Scientist: The target is a DUF4907 domain-containing protein from Chitinophaga, possibly just one domain: MIKITKQRVFMIAGLLLLATILFQGWQRQQSAPAKMAVTGNIRLEPYAIGAGWGYRVYVNDRRFINQDQVPALSGKHVFANRDEAMRVGNLVVEKIRHQELPYVTIAELQALQVSAAVKE

The starting minibinder is: NSARVTLEIVEEDGELTFRLLREEDGKPDYVFFQRFDLEGLSDEEIEELKRRFAELFEEIAAAQ

Backbone model:
Amino acid sequence: MIKITKQRVFMIAGLLLLATILFQGWQRQQSAPAKMAVTGNIRLEPYAIGAGWGYRVYVNDRRFINQDQVPALSGKHVFANRDEAMRVGNLVVEKIRHQELPYVTIAELQALQVSAAVKE
Amino acid sequence: NSARVTLEIVEEDGELTFRLLREEDGKPDYVFFQRFDLEGLSDEEIEELKRRFAELFEEIAAAQ
Repeated sequence: MIKITKQRVFMIAGLLLLATILFQGWQRQQSAPAKMAVTGNIRLEPYAIGAGWGYRVYVNDRRFINQDQVPALSGKHVFANRDEAMRVGNLVVEKIRHQELPYVTIAELQALQVSAAVKE
Repeated sequence: NSARVTLEIVEEDGELTFRLLREEDGKPDYVFFQRFDLEGLSDEEIEELKRRFAELFEEIAAAQ
């Protein structure tokens, strides 16, 4: 028969307190990302590449994204025109502004009427 | 028949690429593809992106 003494109860409580402190620190890091200032100055720039278009996203004058092909499609597709590149680039910029992960799905490309995605 | 998802993280030619592939009945398809310029990223930003894409992967995998 195992008997739990007051000393063992205090050690268990101490370990739980330490775990709580570590969990709170970990959770605080999750809810308050240190890179909030990175979203203060975002610039979207379309550019011509080959027979089509791509886009670049700058954050605080650093080149953050250089997208030379339509995302979420297999193969190397360029945007057919400047407006398509800008529509997708603006979606990515808005995700960055909302601290969301700036990825693009094929459903989003279709909703933005990107010609390469509509053929699929 | 079950769907299988894979997160690929590739650092190549000055780029950091995240690809989520879904394989259904042996047929791969992209869920997403996003590429970042490594020269414009700090080490902290790279690790944050990896962490966030890993979280997204776990969410998508759990929904399969």

Colleague: All structures and binding effects here are computed, not measured.

Scientist: Binder Val31, on the third strand, only grazes target Ala72 and Val104 through Ile106. Would one anticipate weaker predicted binding with V31S?

Colleague: Yes, weaker binding is predicted, with no dependable placement on the target. Serine favors strands less than valine, which may matter.

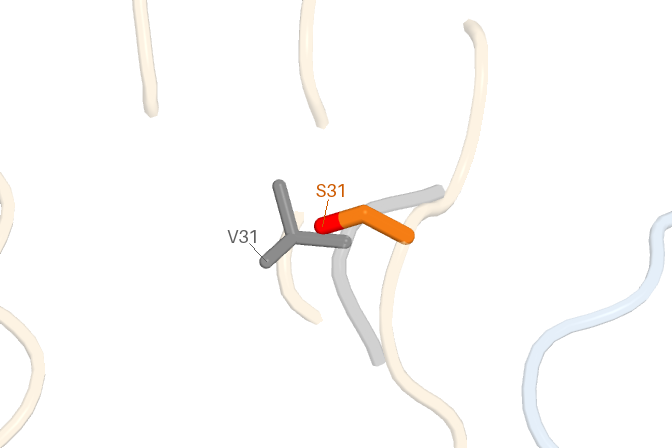
V31S on the earlier pose, with old side chains gray, new ones orange and target residues blue, though none is close enough here. Here and below, any dashes link polar atoms that lie close in one sampled model; the text follows the consensus of the predictions, so the two can differ.

Scientist: Leu56, in the binder's helix, rests against target Leu101 and Tyr103. Could L56I cost some modelled grip?

Colleague: Yes, the predicted grip loosens and the docking becomes uncertain. Isoleucine branches nearer the backbone, perhaps suiting both helix and hydrophobic patch less well.

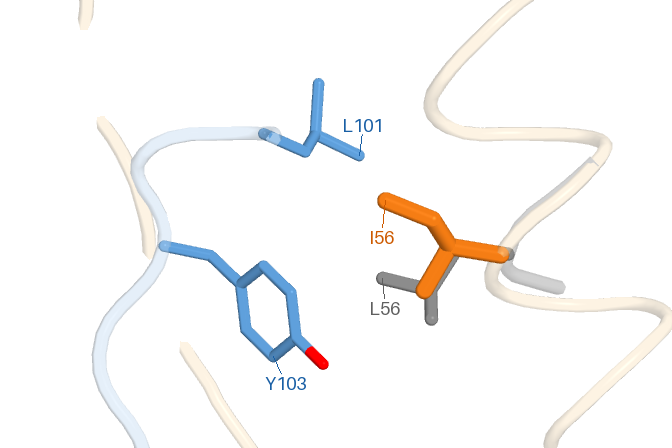
L56I on the earlier pose, beside target Leu101 and Tyr103.

Scientist: Binder Phe32 contacts target Tyr103, loop residue Ser42 brushes target Arg62, and helix residue Arg51 has no lasting partner. Does F32H+S42D+R51F weaken or strengthen computed binding?

Colleague: It weakens predicted binding, leaving no reliable arrangement. Histidine may be too polar there, but no replacement is isolated.

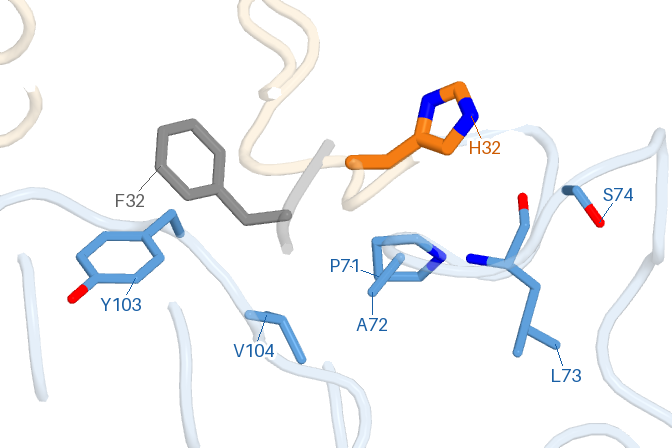
F32H on the earlier pose, near target Ala72, Tyr103 and Val104.

Scientist: Binder Tyr30 meets target Leu73 and Ser74, and Phe36 meets target Phe64, Ile65 and Pro102. Binder Asp37 salt-bridges target Arg63 and pairs backbones with Phe64. Does Y30W+F36V+D37Q retain, exceed or fall short of the starting design's predicted binding?

Colleague: It falls short in the prediction, without a convincing complex. Lost aromatic bulk, lost charge or the larger tryptophan could each contribute.

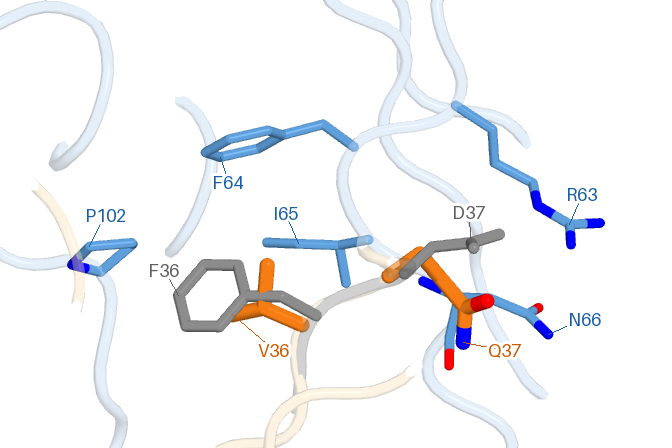
D37Q and F36V on the earlier pose, near target Arg63, Phe64 and Pro102.

Scientist: Binder helix residue Glu45 forms a salt bridge with target Arg62. What would you expect from E45G?

Colleague: Weaker binding is expected, with the binder's position unresolved. Glycine removes the charge and may also loosen the helix.

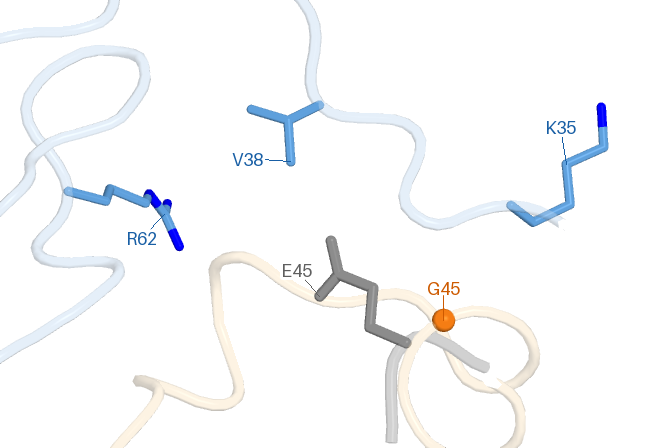
E45G with target Lys35, Val38 and Arg62.

Scientist: Binder Phe33, on the third strand, leans on target Gln69. I need something at least as good as the start. Does F33S clear that bar?

Colleague: Yes, it is predicted to surpass it and becomes the current lead. Ser33 hydrogen-bonds to target Ala72's backbone, while its own backbone pairs with target Val104. Removing the ring probably lets the strand settle closer.

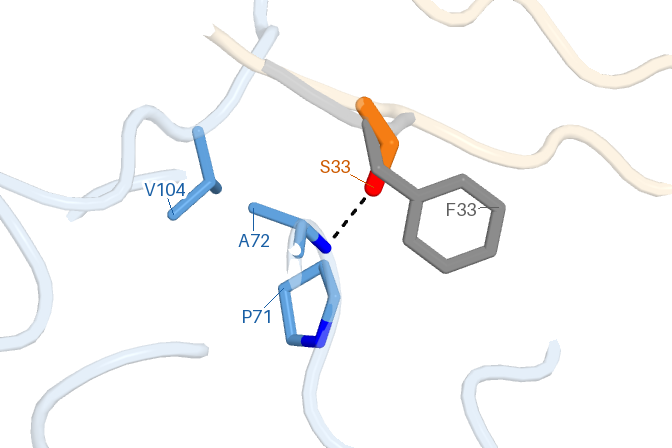
F33S near target Pro71, Ala72 and Val104, with the old binder laid onto the new pose.

Scientist: Binder Phe32 now lies against target Tyr103 and Thr105. Would one anticipate poorer predicted binding with F32L?

Colleague: No, much better binding is predicted, so it is carried forward. Leucine has the same partners, leaving the gain unexplained by contacts, though a nonaromatic shape may fit better.

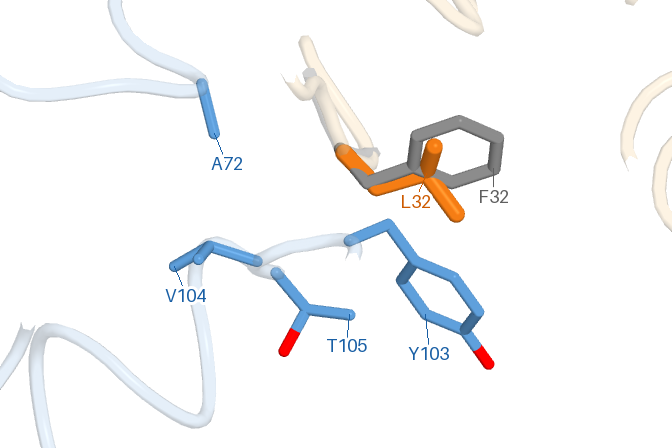
F32L beside target Tyr103 and Thr105.

Scientist: Binder Arg35 salt-bridges target Asp68 and touches Gln69. In the helix, Glu48 skims target Lys35, while Arg52 hydrogen-bonds to target Ala34's backbone and contacts Lys35 and Leu101. Could R35F+E48R+R52N cost any predicted grip?

Colleague: Yes, the modelled grip loosens sharply, and no placement is trustworthy. The lost salt bridge, a positive charge near target Lys35 and the shorter residue 52 are all suspects.

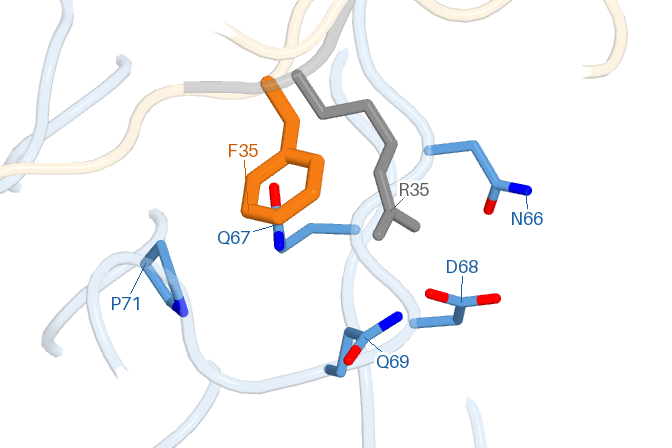
R35F on the earlier pose, near target Asp68 and Gln69.

Scientist: Binder loop residue Gly40 hydrogen-bonds through its backbone to target Arg62. Does G40A weaken or strengthen the modelled grip?

Colleague: Neither; the predicted grip is essentially unchanged, and the current lead stays. Alanine only brushes target Arg62 through Phe64. The hydrogen bond goes, as does binder Asp37's packing against target Arg63, so both seem dispensable.

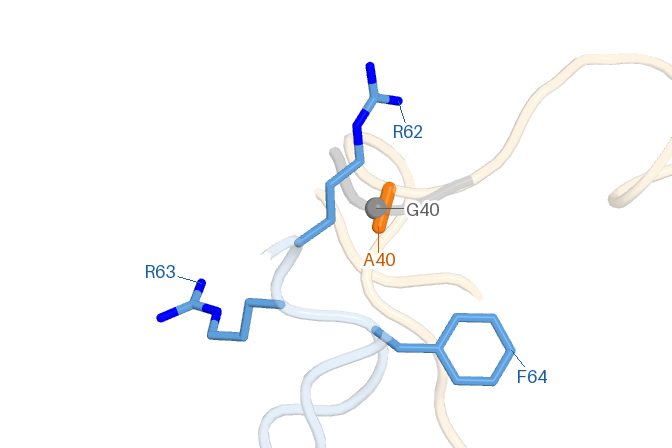
G40A beside target Arg62, Arg63 and Phe64.

Scientist: Binder Glu45 still pairs with target Arg62. Does E45Y retain, exceed or fall short of the current lead's computed binding?

Colleague: It is predicted to fall short. Tyrosine contacts target Met36 and Phe64, and binder Gln34 and Gly40 gain hydrogen bonds to target Gln67 and Arg63, respectively. But the salt bridge disappears, along with backbone pairing to target Val104 and Ile106. Together with glycine's result, this suggests the charge matters.

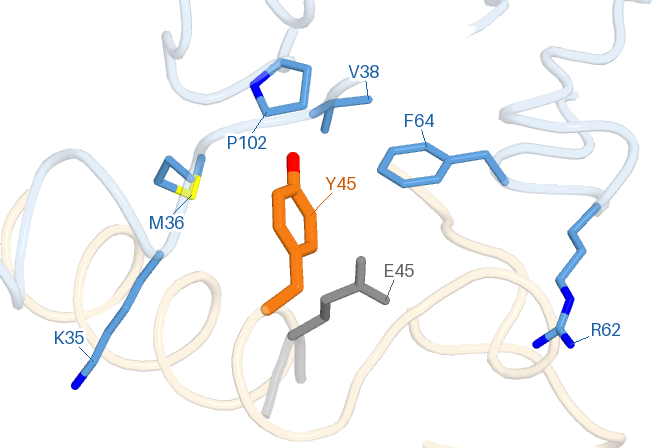
E45Y among target Met36, Arg62 and Phe64.

Scientist: Binder Ser33 bonds to target Ala72 and Val104, Glu48 grazes target Lys35, and helix residue Leu49 touches target Met36. What would you expect from S33A+E48I+L49I?

Colleague: Much weaker binding is expected, with no credible docking. Alanine lacks serine's hydroxyl and the isoleucines may strain the helix, but these effects cannot be separated.

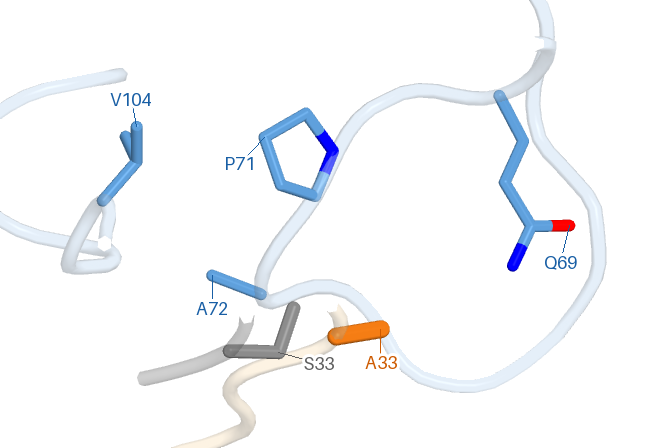
S33A near target Ala72 and Val104.

Scientist: Binder helix residue Phe53 sits against target Leu101 and Tyr103. Does F53E at least match the current lead?

Colleague: No, predicted binding falls far short, and the complex becomes uncertain. Burying a charge against that hydrophobic patch is probably costly.

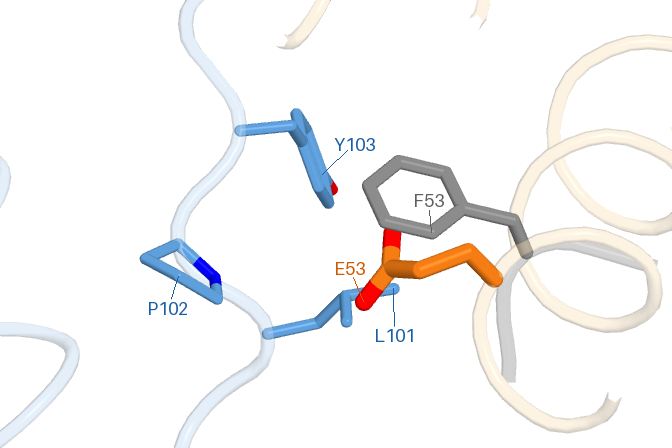
F53E on the earlier pose, near target Leu101, Pro102 and Tyr103.

Scientist: Binder Leu32 touches target Tyr103 and Thr105. Would one anticipate weaker modelled binding with L32H?

Colleague: Yes, far weaker binding is predicted, without a settled placement. A polar ring seems poorly suited here, consistent with the earlier candidate containing His32.

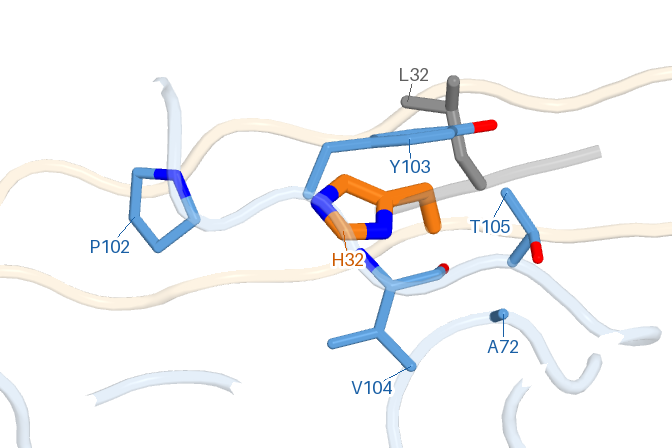
L32H near target Tyr103 and Thr105.

Scientist: Binder Val31 pairs backbones with target Ile106, Leu32 contacts target Tyr103 and Thr105, and Glu48 skims target Lys35. Could V31Q+L32M+E48Y cost some computed grip?

Colleague: No, the predicted grip tightens, making this the current lead. Gln31 keeps the pairing and also rests on target Ile106, Met32 keeps leucine's partners, and Tyr48 reaches target Pro33 and Met36. Binder Tyr30 shifts from target Ser74 to Thr105, and binder Glu45 now touches target Met36. Broader packing may help, but no replacement earns the credit alone.

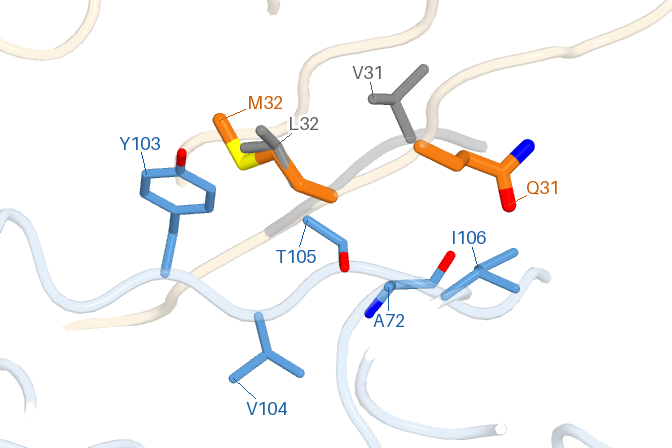
V31Q and L32M along target Tyr103, Thr105 and Ile106.

Scientist: Binder Tyr30 now rests on target Thr105. Does Y30F weaken or strengthen the modelled grip?

Colleague: It strengthens the predicted grip and is kept. Phe30 reaches target Tyr103 as well as Thr105. Without a hydroxyl to solvate, the ring may nestle in more easily.

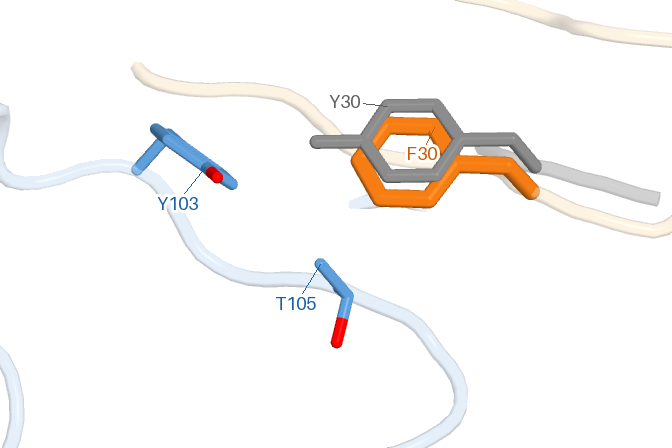
Y30F beside target Tyr103 and Thr105.

Scientist: Binder Met32 contacts those same target residues. Does M32L retain, exceed or fall short of the current lead's predicted binding?

Colleague: It falls far short in the prediction, although the partners are unchanged, so contacts don't explain it. Leucine was a large improvement over phenylalanine earlier, but with Phe30 and Gln31 now nearby on the binder, methionine's flexibility may matter.

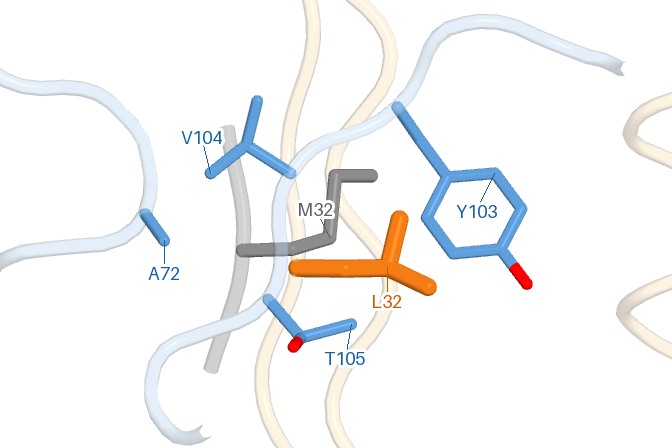
M32L beside target Tyr103 and Thr105.

Scientist: Binder Asp37 salt-bridges target Arg63 and pairs backbones with Phe64. Binder Arg52 touches target Leu101, and Phe53 touches target Leu101 and Tyr103. What would you expect from D37E+R52K+F53Y?

Colleague: Roughly unchanged binding is expected, so the current lead stays. Earlier contacts persist, Glu37 adds packing along target Phe64 through Asn66, and Tyr53 hydrogen-bonds to target Pro102's backbone. Preserving charge and aromatic character probably makes the combination tolerable, but extra contacts bring no clear gain.

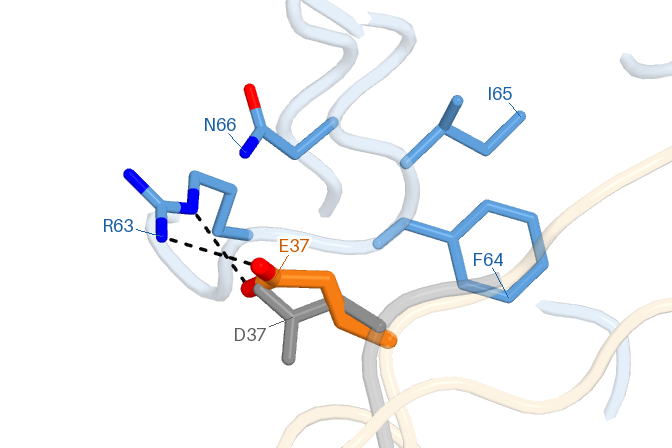
D37E beside target Arg63 through Asn66.

Scientist: Which design comes out best overall?

Colleague: The one carrying Y30F+V31Q+F32M+F33S+E48Y, with a confidently modelled interface and far better predicted binding than the start: NSARVTLEIVEEDGELTFRLLREEDGKPDFQMSQRFDLEGLSDEEIEYLKRRFAELFEEIAAAQ

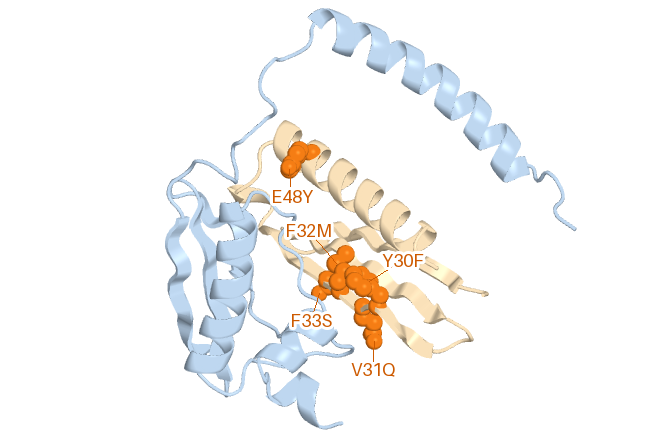
The final complex, with the target pale blue, the binder pale orange and changed side chains as orange spheres.

Scientist: What does this target want from a binder?

Colleague: The predictions favor a strand whose backbone pairs with target Phe64, Val104 and Ile106. On the binder, they favor small, hydrogen-bonding serine at 33, with phenylalanine at 30 and flexible methionine at 32 against target Tyr103 and Thr105. An aromatic residue at 53 and leucine at 56 cover target Leu101 and Tyr103, while binder Phe36 and Leu41 meet target Phe64.

The favored charges are an acid at binder 45 facing target Arg62 and, on evidence from combined replacements only, an acid at 37 facing target Arg63 and arginine at 35 facing target Asp68. The predictions argue against serine at 31, histidine at 32, phenylalanine at 33, glycine or tyrosine at 45, glutamate at 53, isoleucine at 56, and trading backbone pairing for extra packing.